The target was a CoA-binding domain-containing protein from Flavobacteriaceae.

Target sequence: MASKKTLVLGASLKSNRYSNLAINKLVSFNHDVVAIGLREGVVSGVKIETDVIDFEYIDTVTLYLNPTRQEQYYKYIVNLNPRRVIFNPGTENPEFYKILRQANIDMEVACTLVLLSTNQY

Starting nanobody sequence: QVQLVESGGGLVQPGGSLRLSCAASGFTFSDYFMTWVRQAPGKGPEWIATIFPDGDTMYDDSTKGRFTISRDNAKNTLYLQMTSLKPEDTALYYCAKDTYELLNGGELSFAYRGPGTQVTVSS

Here is the predicted structure of the unmutated complex.
Amino acid sequence: MASKKTLVLGASLKSNRYSNLAINKLVSFNHDVVAIGLREGVVSGVKIETDVIDFEYIDTVTLYLNPTRQEQYYKYIVNLNPRRVIFNPGTENPEFYKILRQANIDMEVACTLVLLSTNQY
Amino acid sequence: QVQLVESGGGLVQPGGSLRLSCAASGFTFSDYFMTWVRQAPGKGPEWIATIFPDGDTMYDDSTKGRFTISRDNAKNTLYLQMTSLKPEDTALYYCAKDTYELLNGGELSFAYRGPGTQVTVSS
């Protein structure tokens, strides 16, 4: 299965957070993973960055941020030019859907963990 | 209507073992990742382990290596095999169906859970 280089935006060091489980599962499926969150640390060998970095060749951005916190990242995500952005439940953002559509970036409303565990990632 | 019913709890001595079961109904069990949570007296709920539709598992550090989560999709049943039990494991144990919705900083949701089964570890 082809690796889909993934940015986990809203990453957490706490093991009981969806974003933490998502990093673990993405790595277990041999995807290249980069992560941005509020606190520095390492999850499954992935460093959590606290600042935006101009990552190259991002296939997928998976959002673990509420709509208000997404606003600061609209331009950044468009500039990354991923194939798709995944809105996990609770992160749905119709304003951002319009921006992504204008930039010809696919959007998907789905739980990343479910997509991975059902072979639909 | 979602129903979850836990069983298998009891009184055990330190170092002992128990197997908890959770009978699920009212939803397509095999489509959801399922979670065991515990709550000790005077404490908030504590995540133990999650098992995914594909059978993959993730554990909290405090129980890793001692507890094994498993599922039988044909029987709509979730299990927790506990070994090397310690007094600190004394708690009411719940199984939970997740809504996947990010709440409270993105913690796993325990929106649907059963009445729980008591585990007491005491000499």

Every structure described here, and every gain, loss or absence of change, was estimated by computation rather than measured.

The first candidate carried D56Y in CDR2 of the binder (numbered sequentially along the chain), and its modelled interaction was weaker than that of the starting design. Asp56 had formed a salt bridge with target Lys25, which a neutral tyrosine cannot do. The candidate had no reliable pose, so the lost charge was only a likely cause. The starting design remained the parent, the best design so far and the basis for the next replacement.

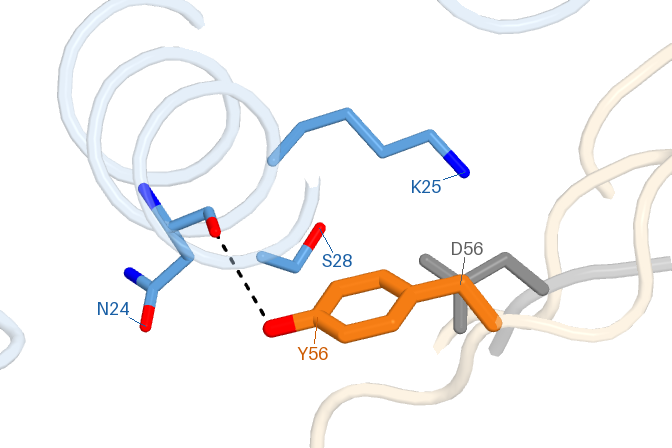
D56Y near target Asn24, Lys25 and Ser28, with the old side chain in gray, the new one in orange and target residues in blue. Only one of the repeated predictions is pictured each time, with dashes for its possible hydrogen bonds; the text follows the consensus of the predictions, so the two can differ.

D54E, also in CDR2, made the modelled interaction much weaker. Asp54 had paired with the same target Lys25 while resting against Ser117. Glutamate kept the negative charge, which suggested that its extra methylene group fitted poorly, although the complex was too uncertain to confirm this.

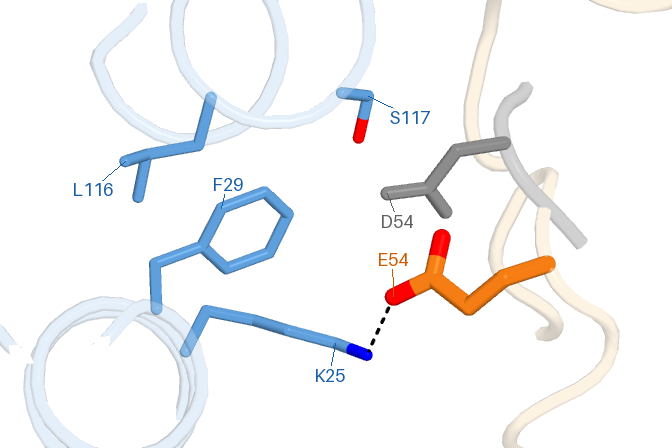
D54E beside target Lys25, Phe29, Leu116 and Ser117.

With E107S in CDR3, the predicted interaction weakened. The parent's Glu107 lay along target Arg17 and formed a salt bridge with it. A short, uncharged serine would be expected to give up the bridge and much of the packing, but no dependable pose was obtained.

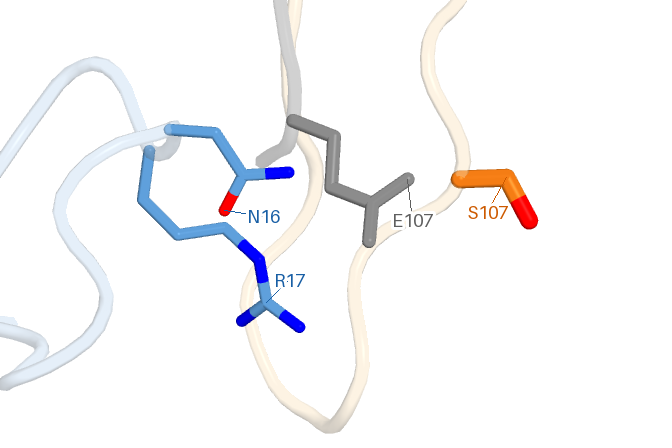
E107S, laid onto the parent's pose, near target Asn16 and Arg17.

A much weaker modelled interaction resulted from S109D in CDR3. Ser109 had hydrogen-bonded to target Tyr18 through its backbone, a contact that aspartate could in principle keep. The candidate could not be placed on the target with confidence, and the contacts left the loss unexplained.

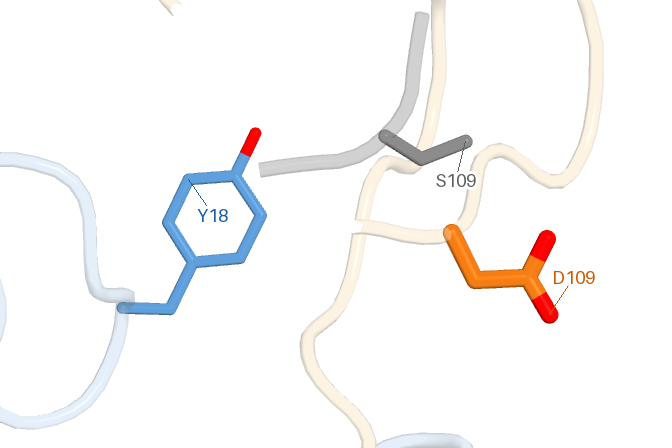
S109D next to target Tyr18.

Y100G in CDR3 strengthened the modelled interaction, and this candidate became the parent. Tyr100 had packed against target Cys111 and Val114, whereas glycine only grazed Tyr18, Pro89 and Cys111. Elsewhere, binder Phe33 gained contact with target Cys111 and binder Glu101 with target Pro89, while binder Asp54 lost its contact with target Ser117. Removing the ring may have given nearby binder residues room to settle, or the flexibility of glycine may have eased the loop.

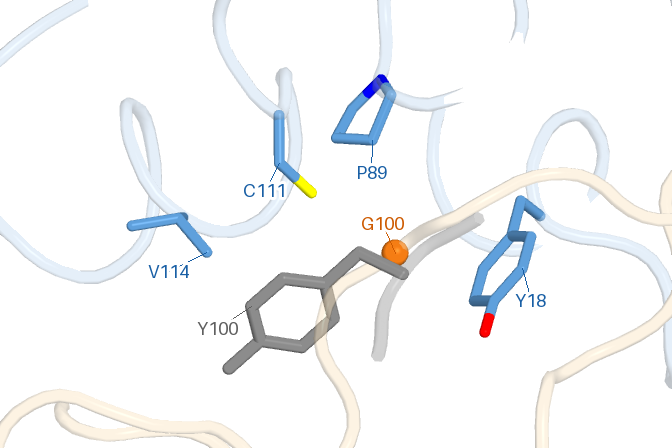
Y100G with target Tyr18, Pro89, Cys111 and Val114.

The modelled interaction became much stronger with F33M in CDR1, which was also carried forward. Phe33 had touched target Tyr18, Cys111, Leu113 and Val114, and methionine kept only the helical residues Leu113 and Val114. Binder Asp54 regained target Ser117, while binder Leu108 lost a backbone hydrogen bond with target Asn16. A slender, flexible hydrophobic chain probably fitted this aliphatic patch better than a rigid ring, despite touching less of the target.

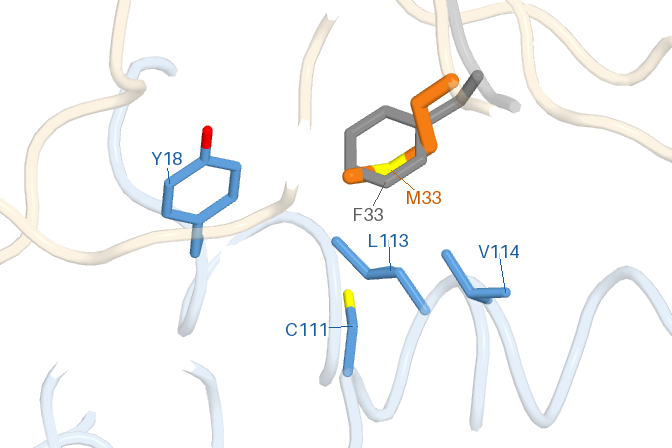
F33M facing target Tyr18, Cys111, Leu113 and Val114.

G100Y returned tyrosine to CDR3 and greatly weakened the predicted interaction. The ring again lay against target Cys111 and Val114. Binder Met33 picked up target Tyr18 and Leu21, and the backbone bond between binder Leu108 and target Asn16 returned, but binder Pro53 lost target Thr118. The bulky residue appeared to alter how the binder was seated, at a cost that the added contacts did not offset. Gly100 was retained.

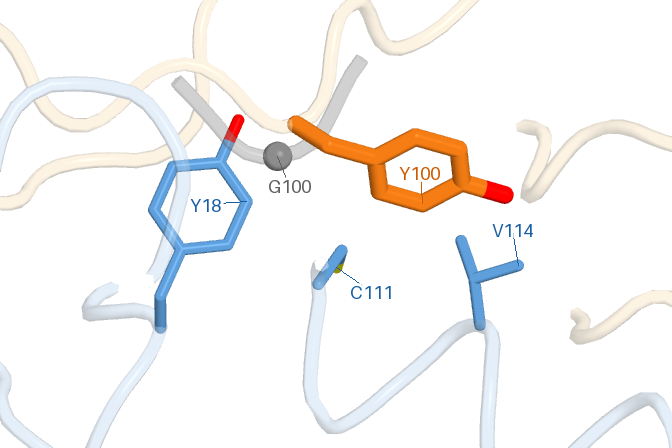
G100Y near target Tyr18, Cys111 and Val114.

The F52Y candidate, altered in CDR2, had a much weaker modelled interaction than the parent. Phe52 had been nestled against target Lys25 and Leu113. Tyrosine adds only a hydroxyl, which may have lacked room or a hydrogen-bonding partner there. Without a trustworthy pose, these possibilities could not be separated.

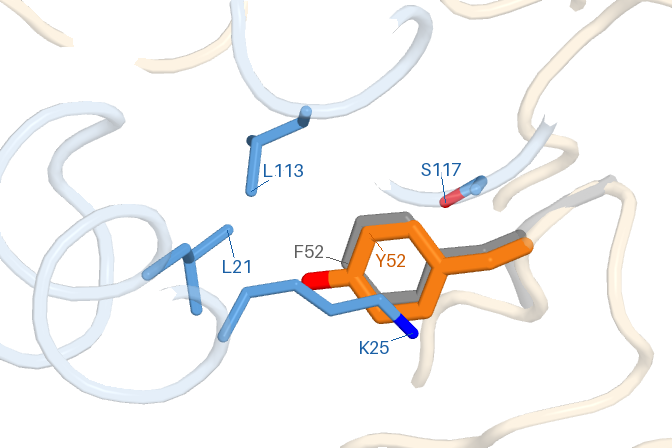
F52Y among target Leu21, Lys25, Leu113 and Ser117.

D54S in CDR2 weakened the modelled interaction sharply. Asp54 had provided a salt bridge to target Lys25 and contact with Ser117, and the serine candidate's placement was uncertain. Taken with D54E, the result suggested that this position needed both a negative charge and the short reach of aspartate.

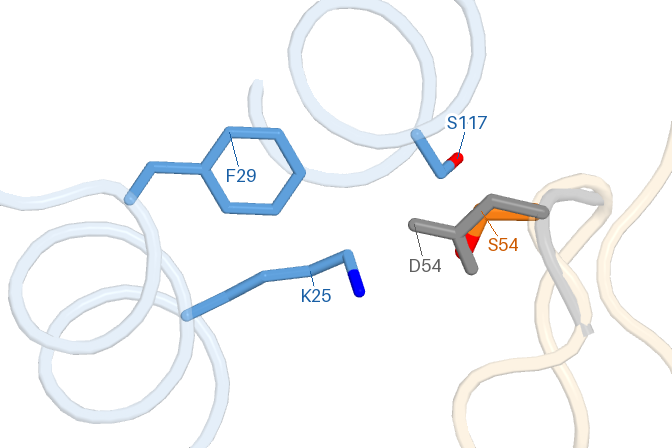
D54S, superimposed on the parent's pose, with target Lys25, Phe29 and Ser117.

After E101S in CDR3, the predicted interaction was far weaker. Glu101 had packed against target Pro89, whereas serine made only glancing contact with Pro89 and Tyr18. Binder Leu103 gained target Gly90 and binder Leu108 recovered its backbone bond with target Asn16, without making up the difference. Because no salt bridge had been seen for Glu101, its value may have lain in being long enough to reach the proline.

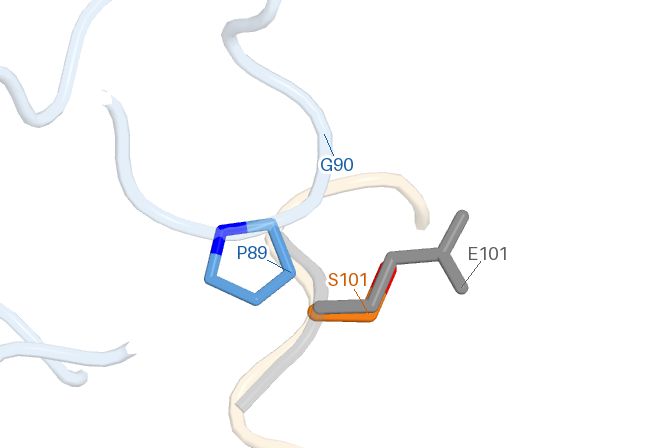
E101S beside target Pro89 and Gly90.

S109D, now tested on the parent carrying F33M/Y100G, again made the modelled interaction much weaker. This time the backbone hydrogen bond to target Tyr18 was seen both before and after, so the contacts did not account for the result. One possibility was the cost of bringing an unpaired negative charge close to the interface.

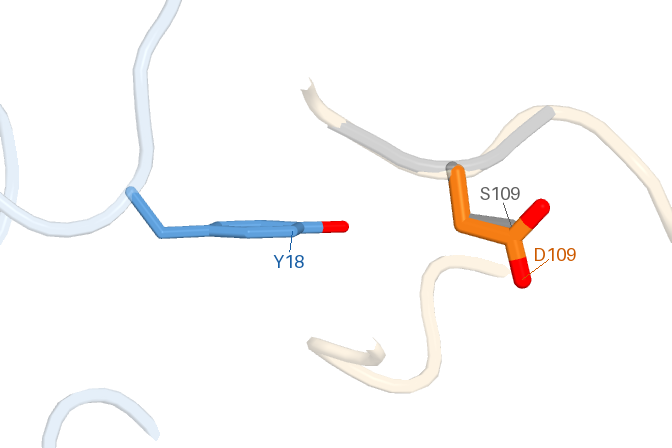
S109D and target Tyr18.

L102F in CDR3 gave a weaker modelled interaction. Leu102 had packed against target Tyr18 and Tyr64. Phenylalanine kept Tyr64 and the backbone hydrogen bond with target Pro89, but exchanged Tyr18 for target Leu65, Asn66, Gly90 and Thr91. The backbone bond from binder Leu108 to target Asn16 also reappeared. Leucine's fit against both tyrosines was apparently worth more than the ring's wider footprint.

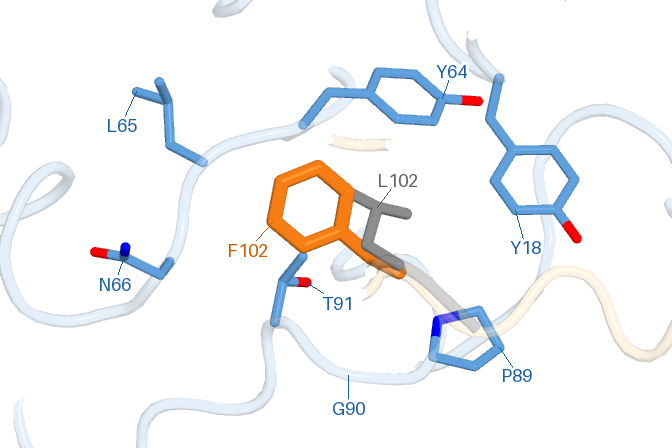
L102F with target Tyr18, Tyr64 to Asn66, and Pro89 to Thr91.

L108F in CDR3 left the modelled interaction essentially unchanged, and the parent was kept. Both side chains lay against target Asn16, Arg17 and Tyr18, although only leucine also reached Leu21. The position seemed to accept a larger hydrophobic group without benefiting from it.

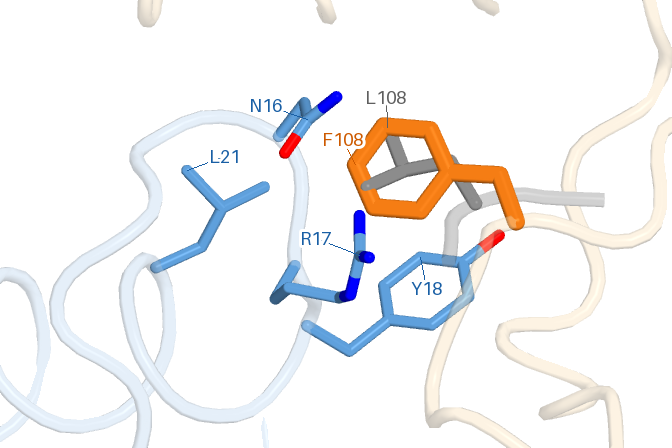
L108F alongside target Asn16, Arg17, Tyr18 and Leu21.

The predicted interaction weakened greatly with D56L in CDR2. Leucine resembles aspartate in size and branching but cannot form its salt bridge with target Lys25, and no reliable complex emerged. As with tyrosine at this position, the missing charge was the simplest explanation.

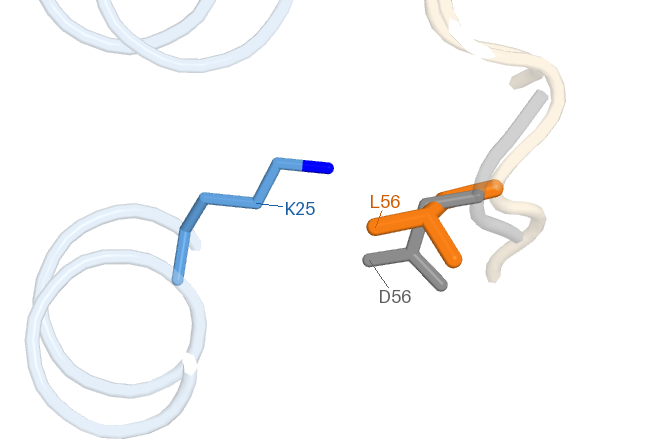
D56L opposite target Lys25.

M58Q in CDR2 made the modelled interaction stronger and was adopted into the parent. Met58 had rested on the target helix at Leu21, Asn24 and Lys25. Glutamine kept the packing with Leu21 and Asn24 and added hydrogen bonds to Asn24 and the backbone of Leu21. Binder Asp60, in the framework, also gained a hydrogen bond to target Ser15. An amide of similar length probably suited this partly polar surface because it could both cover it and satisfy its polar groups.

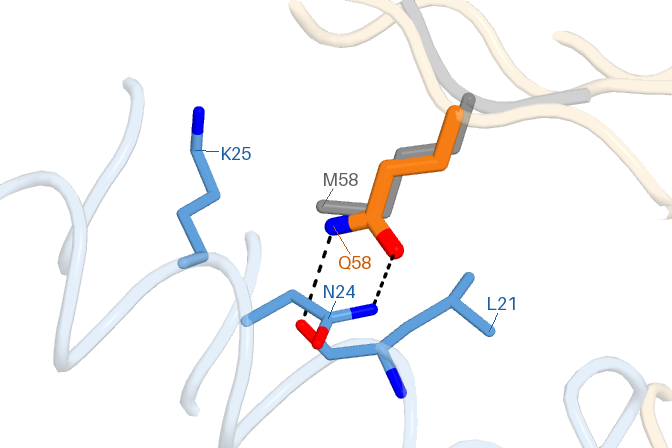
M58Q against target Leu21, Asn24 and Lys25.

On the parent containing Gln58, G100Y once more produced a much weaker modelled interaction. Tyrosine replaced the faint contacts of glycine with packing against target Cys111 and Val114. In the binder, Met33 traded target Val114 for Tyr18, Phe52 took over target Leu21 from Trp47, Pro53 lost target Thr118, and Leu108 regained its backbone bond with target Asn16. These scattered changes again suggested that the ring disturbed the fit well beyond its own position.

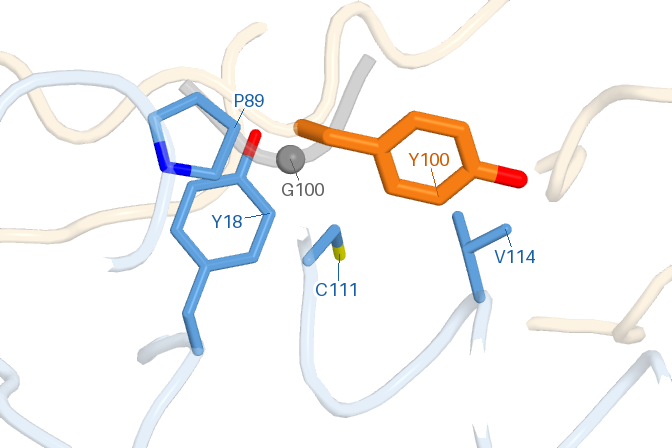
G100Y beside target Tyr18, Pro89, Cys111 and Val114.

With L108D in CDR3, the modelled interaction became far weaker. In this parent, Leu108 covered target Asn16, Arg17 and Tyr18, while the candidate had no well-defined pose. Given that phenylalanine had been tolerated, the position probably required hydrophobic bulk, which a small acid could not supply even with a target arginine nearby.

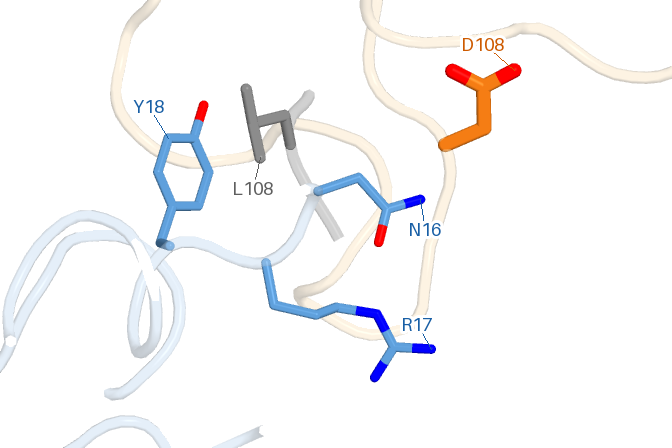
L108D, overlaid on the parent's pose, near target Asn16, Arg17 and Tyr18.

The best design overall carried F33M/M58Q/Y100G. Its modelled interaction was much stronger than that of the starting nanobody, and its interface was predicted with confidence.

Final sequence: QVQLVESGGGLVQPGGSLRLSCAASGFTFSDYMMTWVRQAPGKGPEWIATIFPDGDTQYDDSTKGRFTISRDNAKNTLYLQMTSLKPEDTALYYCAKDTGELLNGGELSFAYRGPGTQVTVSS

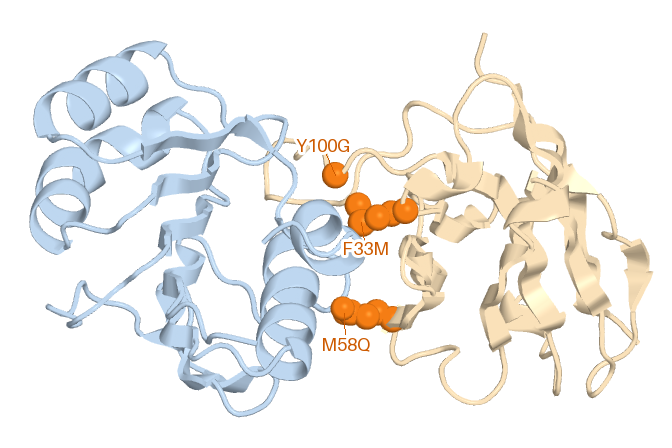
The whole final complex, with the target in pale blue, the binder in pale orange and the side chains that differ from the start as orange spheres.

Taken together, the predictions favoured a binder that met the target's basic residues with acids: Asp54 and Asp56 at target Lys25, and Glu107 at target Arg17. On the target helices, they favoured a flexible hydrophobic Met33 against Leu113 and Val114, an unsubstituted Phe52 ring against Lys25 and Leu113, and a Gln58 amide bonded to Asn24 and the Leu21 backbone. In CDR3, the preferred arrangement had glycine at 100, Glu101 reaching target Pro89, Leu102 against target Tyr18 and Tyr64, leucine or phenylalanine at 108, and serine at 109. Backbone hydrogen bonds tied this loop to target Arg17, Tyr18 and Pro89.

The predictions argued against neutralizing the salt-bridging acids, lengthening Asp54, shortening Glu101, adding a hydroxyl to Phe52, or placing aspartate at binder position 108 or 109. They also disfavoured the aromatic rings tested at binder positions 33, 100 and 102, where touching more of the target appeared to matter less than letting the rest of the interface fit.